Researcher: The target is a lipocalin-like domain-containing protein from Chitinophaga.

Target sequence: MNSIYSLLVSSFLYLACTNAKPNQTNGKITGRWLPVKSVMSCVEDGKKTFDKTDSSFSPNDVMVFKDNGVLEDGGQRYEAYTIDLQTKQLTLQEGGGYGITFKIRTMNPEELVIFREDEEIFKNKKRQMKLEIYFRRI

Starting binder: MELFNKYFSKKALNRLPLRIISKFMMIEDYLKENGDSEENIEEIIELIEELEKDLKEYIKRRKR

The two are predicted to dock like this:
């Protein structure tokens, strides 16, 4: 019951978020990707309440996606990944089975942009949160 | 993101539920912008209470 409503709400939020830009996924995930920027934003009942950009990433934040599904992230938290190009989903997995799924907005030979969204009811308002992470291949 | 980065590595950006990350950012904004008025402190307390619930649920999910 609740998972059906969650899927419907997530699909609605995804459609609203993606209408702003076309997606591009004509590259490969494998290789070395350096994060260069993240953007965290929040919308409450349709009105943006904050938008924060962080560009303070360093070479230690490089993520390496290997052909065999192994992920090396420098911080040694993620050990594996899965990618589904039909649904444009990238899942990063830790030891022990916990994982986080992103949507792929852009993936070409030089750039990877992934995002994820969440929502909650807080103080009787619908809060919608989005995190975007921009990578450059190196 | 100063408050978040003080206590968490940037890897946490890829691990934590967004409701947790966003509440850290909101608390930072309240601390920087509004001073020590009773109303501001009450807002921060409410955020901390909700953040505590979110953190407990996150830990529970990880342990299964």
């Amino acid at each position: 019951m609740n998972s059906i409503y969650s899927l419907l709400v997530s699909s609605f939020l995804y459609l609203a978020c993606t209408n702003a830009k076309p997606n591009q996924t004509n590259g490969k995930i494998t290789g070395r990707w350096l994060p260069v920027k993240s953007v965290m934003s929040c919308v409450e009942d349709g009105k943006k309440t904050f938008d924060k950009t962080d560009s303070s990433f360093s070479p230690n934040d490089v993520m390496v996606f290997k052909d065999n599904g192994v992920l090396e992230d420098g911080g040694q938290r993620y050990e594996a990944y899965t990618i589904d190009l039909q649904t444009k989903q990238l899942t990063l997995q830790e030891g022990g089975g916990y994982g986080i799924t992103f949507k792929i907005r852009t993936m070409n030979p030089e750039e990877l942009v992934i995002f994820r969204e969440d929502e909650e009811i807080f103080k009787n308002k619908k809060r919608q949160m989005k995190l975007e992470i921009y990578f450059r291949r190196i | 993101m100063e408050l978040f980065n003080k206590y968490f590595s940037k890897k946490a950006l890829n691990r934590l539920p967004l409701r947790i990350i966003s509440k850290f950012m909101m608390i930072e904004d309240y601390l920087k912008e509004n001073g020590d008025s009773e109303e501001n402190i009450e807002e921060i307390i409410e955020l901390i209470e909700e953040l505590e619930k979110d953190l407990k649920e996150y830990i529970k999910r990880r342990k299964r």

Modeller: All structures and binding effects discussed here are computed, not measured.

Researcher: Binder M25, in helix 3, rests against target M40, F50 and K52. How does M25I affect the bound state?

Modeller: It is predicted to be stabilised, and this mutant becomes the parent sequence. Isoleucine keeps those partners, while binder I21 gains contact with M40 and binder M26 with target F122. A stiffer, branched side chain may seat the helix better on this largely hydrophobic patch.

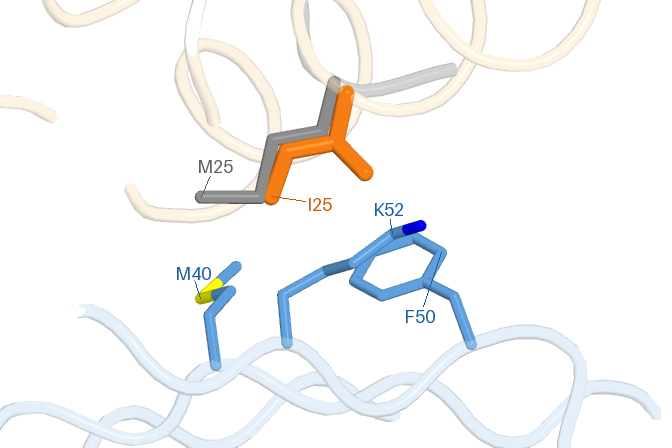
M25I beside target M40, F50 and K52, with the old side chain gray, the new one orange and target residues blue. Only one of the repeated predictions is pictured each time, with dashes for its possible hydrogen bonds; the text counts only contacts that most of the models share.

Researcher: Binder E46, in helix 4, forms a salt bridge with target K123. Does E46W favour or disfavour binding?

Modeller: Neither, in the prediction. Tryptophan lies against target F122 and K123, perhaps making up for the lost charge pair. E46 stays.

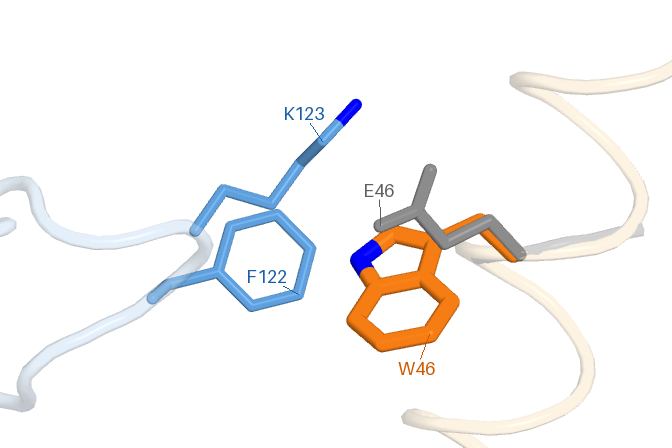
E46W with target F122 and K123.

Researcher: Binder N14, in helix 2, touches target L92 and F102 and makes a backbone hydrogen bond with Y78. Binder R19, in helix 3, pairs with target D118 and E120. What follows for binding from N14F+R19P?

Modeller: Nothing appreciable is predicted, so neither is kept. Phenylalanine reaches target M63, L92, F102, I133 and F135, while proline gives up both salt bridges. A gain and a loss may be cancelling.

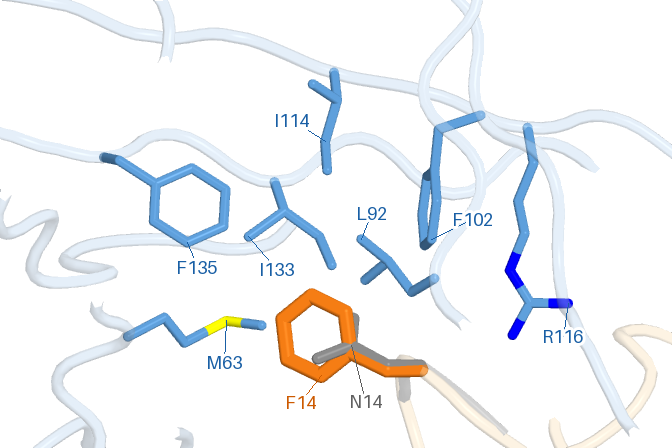
N14F among target M63, L92, F102, I133 and F135.

Researcher: Binder S22, in helix 3, touches target F50 and M129 and hydrogen-bonds to R127. Does N14F+S22A improve binding, or is it a liability?

Modeller: It improves predicted binding, and both substitutions join the parent sequence. F14 occupies the same hydrophobic pocket, and alanine keeps F50 and M129 without the hydrogen bond. Nonpolar side chains plausibly suit both sites, though neither substitution appears alone to show its share.

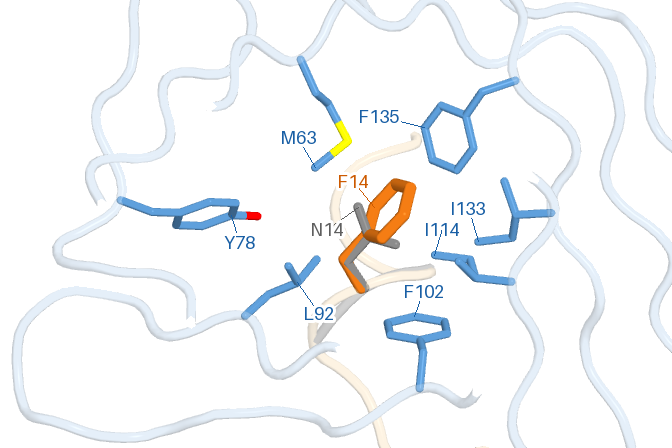
N14F with target M63, Y78, L92, F102, I133 and F135.

Researcher: Binder K11, in helix 2, touches target D73. What would you anticipate from K11R?

Modeller: Essentially no change in modelled binding. Arginine adds a salt bridge with D73, but perhaps competition from water leaves it worth little. K11 stays.

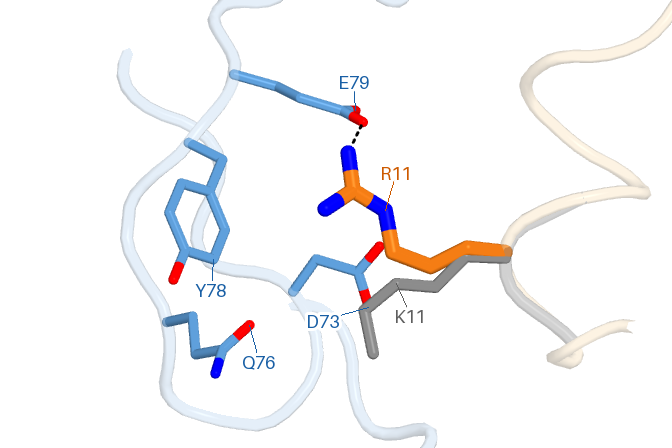
K11R near target D73, Q76 and Y78.

Researcher: The binder's D54, in helix 4, sits near target E120, another negative charge. Is D54N harmful or helpful?

Modeller: Neither, the prediction suggests, so it is dropped. Asparagine removes the like charge and only grazes E120, while binder R19 loses a backbone hydrogen bond with target D118. Any repulsion was probably mild.

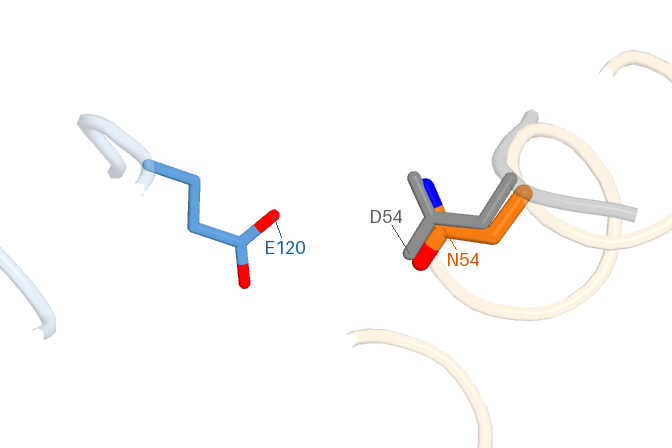
D54N near target E120.

Researcher: Binder F8, in a loop, has no lasting target contact. Binder R15, in helix 2, has a salt bridge with target E94 and a backbone hydrogen bond with Y98. What does F8Y+R15Y do to the bound state?

Modeller: It is predicted to be destabilised, and the pair is discarded. Y8 still makes no stable contact. Y15 keeps the hydrogen bond but trades E94 for target R77 and Y78. This mutant alone cannot tell us which substitution is responsible.

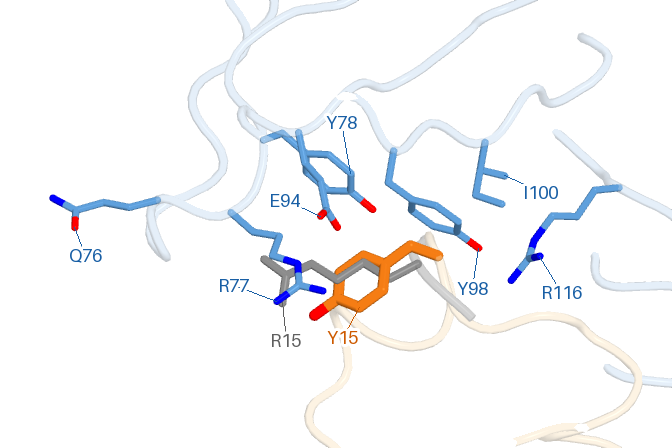
R15Y with target R77, Y78, E94 and Y98.

Researcher: Binder L16, in the loop before helix 3, makes a backbone hydrogen bond with target R116. Does K11R+L16P favour or disfavour binding?

Modeller: It strongly disfavours predicted binding and is dropped. That bond survives, and R11 reaches target D61, M63 and Q76, but binder L13 loses target L131 and binder F14 loses M63. Since K11R alone is neutral, proline is the likely cause, perhaps by restricting the loop and displacing its neighbours.

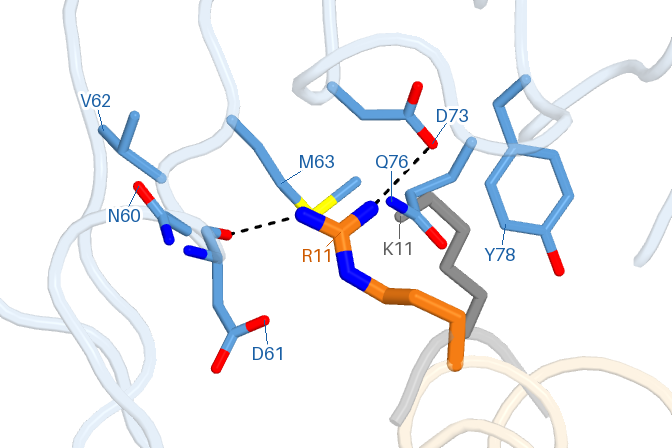
K11R with target D61, M63, D73 and Q76.

Researcher: R15Y+L16P changes the binder residues that hold target E94, Y98 and R116. What is the binding consequence, briefly?

Modeller: A steep predicted decline, so the parent sequence stands. Y15 moves to target R77 and I100, losing E94 and Y98, and binder L13 loses target F57 and L131. Both proline-16 mutants loosen L13, which supports a distorted loop.

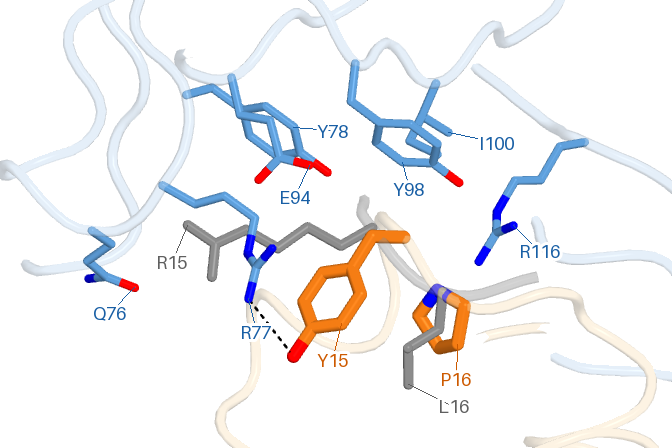
R15Y+L16P with target R77, E94, Y98, I100 and R116.

Researcher: And R15Y alone, replacing the arginine paired with target E94: improvement or liability?

Modeller: Neither; it is computed to be neutral and is not kept. Tyrosine rests on target R77, without the E94 and Y98 interactions, so these appear dispensable. That points to L16P in the previous mutant, and to F8Y or the combination in F8Y+R15Y, though the contacts don't explain why Y8 would hurt.

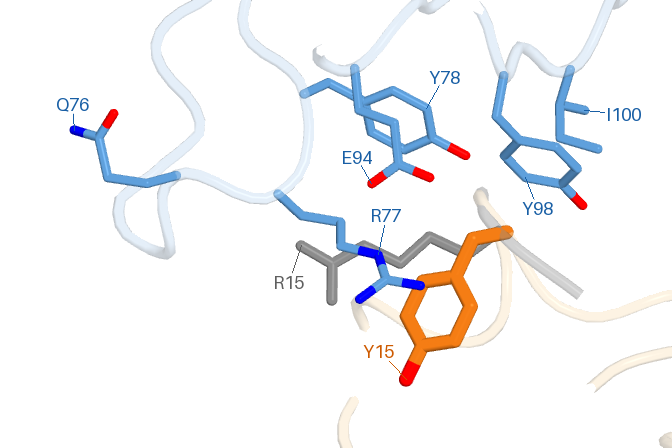
R15Y near target R77, E94 and Y98.

Researcher: Binder P17, in the loop before helix 3, only brushes target Y98 and R116. What would you expect from P17R?

Modeller: Essentially the same predicted binding. Arginine merely skims target R116 and D118, so this side chain probably contributes little. P17 stays.

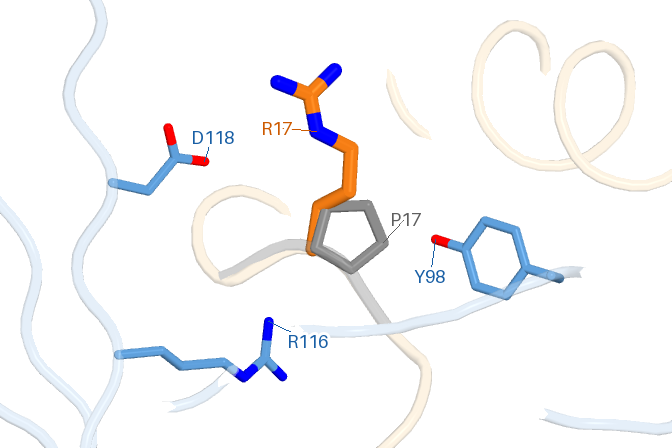
P17R near target Y98, R116 and D118.

Researcher: Binder A22 sits against target F50 and M129. Is A22V harmful or helpful?

Modeller: Apparently neither, as modelled, and alanine stays. Valine adds target M40 and C42, but binder M26 loses C42. The extra bulk may simply redistribute the packing.

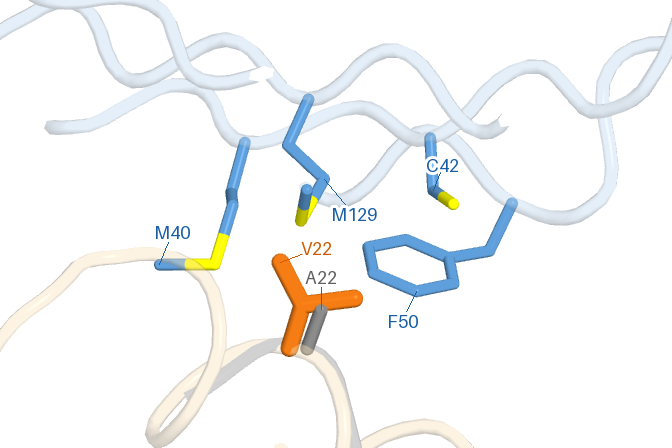
A22V among target M40, C42, F50 and M129.

Researcher: Binder K10, in helix 2, forms a salt bridge with the target's D54, hydrogen-bonds to S56 and touches F57 and D61. How does K10G affect the bound state?

Modeller: It is predicted to be destabilised, so K10 stays. Glycine retains only faint contact with F57, while binder L13 loses F57 and binder F14 loses target L92. Removing a polar anchor and making the helix more flexible could both contribute.

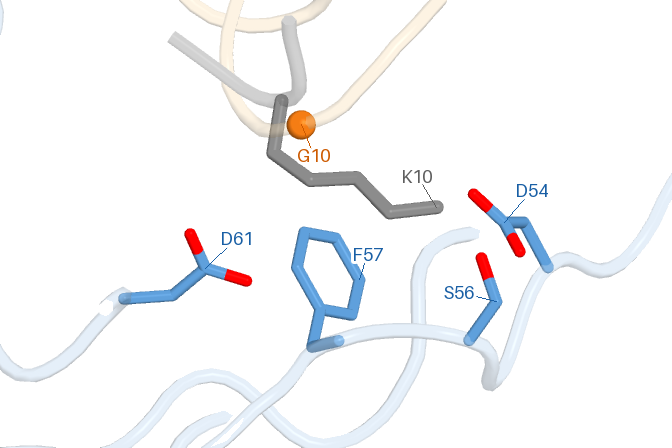
K10G with target D54, S56, F57 and D61.

Researcher: Binder F14 fills the hydrophobic pocket, and binder K23, in helix 3, pairs with target E120 near the positive R127. Does F14M+K23M favour or disfavour binding?

Modeller: It disfavours binding in the prediction and is discarded. M14 keeps most pocket contacts but misses target L92, and M23 exchanges its salt bridge for contact with target F122. Either poorer pocket filling or the lost charge could be responsible.

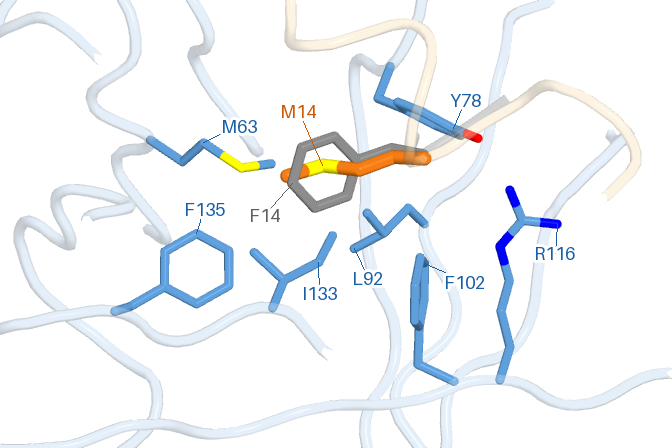
F14M among target M63, L92, F102, I133 and F135.

Researcher: Binder L18, in helix 3, nestles among target M40, R116 through D118, and M129 through L131. Binder R62, in helix 4, pairs with target E94 and touches Y98. What is the consequence of L18F+R62N, briefly?

Modeller: A sharp decline in predicted binding, so neither is kept. F18 loses R116 through D118, and N62 loses the salt bridge. Backbone hydrogen bonds from binder L13 and L16 to target R116, and from R15 to Y98, also disappear. The ring may push this segment away, though R62N could contribute.

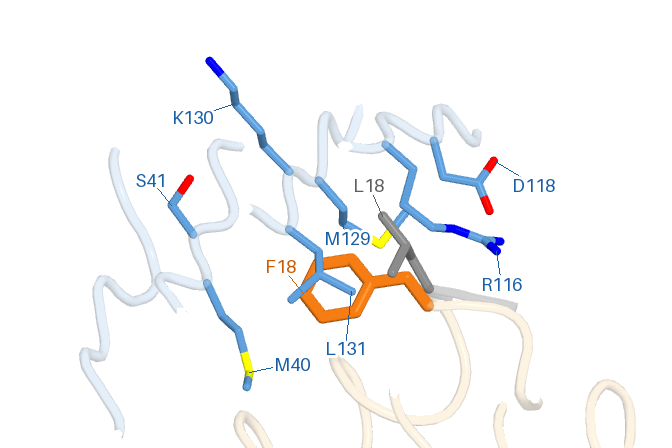
L18F with target M40, R116, D118, M129 and L131.

Researcher: Does L18W alone, in that same enclosed site, improve binding, or is it a liability?

Modeller: It is a severe predicted liability, and leucine stays. Tryptophan also loses target R116 through D118, and the backbone hydrogen bonds of binder L13, R15 and R19 break. The site seems too tight for an aromatic ring.

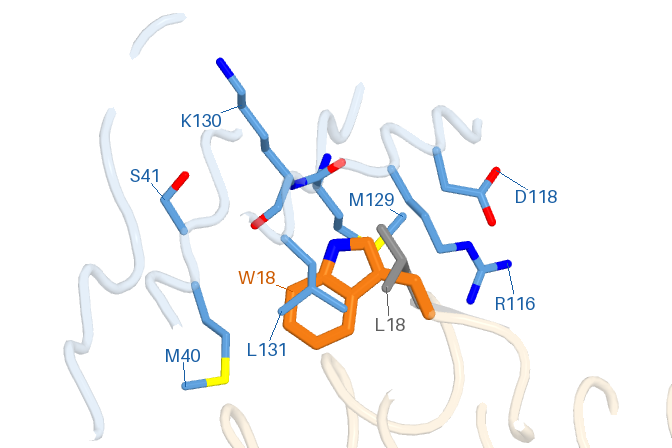
L18W with target M40, R116, D118, M129 and L131.

Researcher: Which design is best overall?

Modeller: N14F+S22A+M25I, which has a confidently modelled interface and is predicted to bind far better than the starting binder.

Final sequence: MELFNKYFSKKALFRLPLRIIAKFIMIEDYLKENGDSEENIEEIIELIEELEKDLKEYIKRRKR

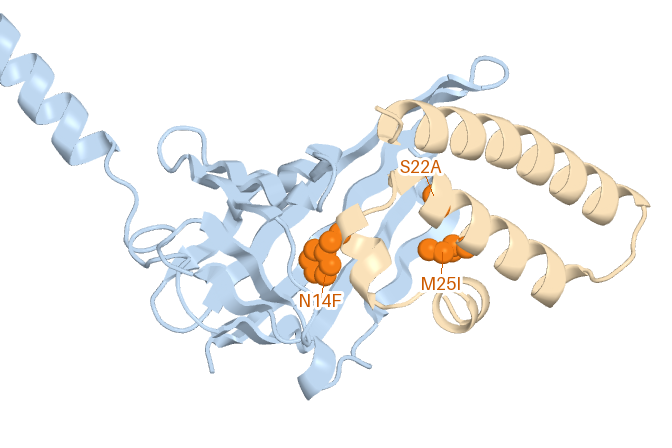
The final complex, with the target pale blue, the binder pale orange and the substituted side chains as orange spheres.

Researcher: What does this target want from a binder?

Modeller: The predictions favour well-fitted nonpolar side chains: leucine at binder position 18, isoleucine at 25 against target M40 and F50, alanine or valine at 22, and probably phenylalanine at 14 in the pocket around target F102. They also favour lysine at 10, facing target D54 and S56, and intact backbone hydrogen bonds to target R116. The charge changes at binder positions 15, 17, 46 and 54 make little predicted difference on their own. Avoid aromatic rings at 18, glycine at 10 and proline at 16, and treat tyrosine at 8 with caution.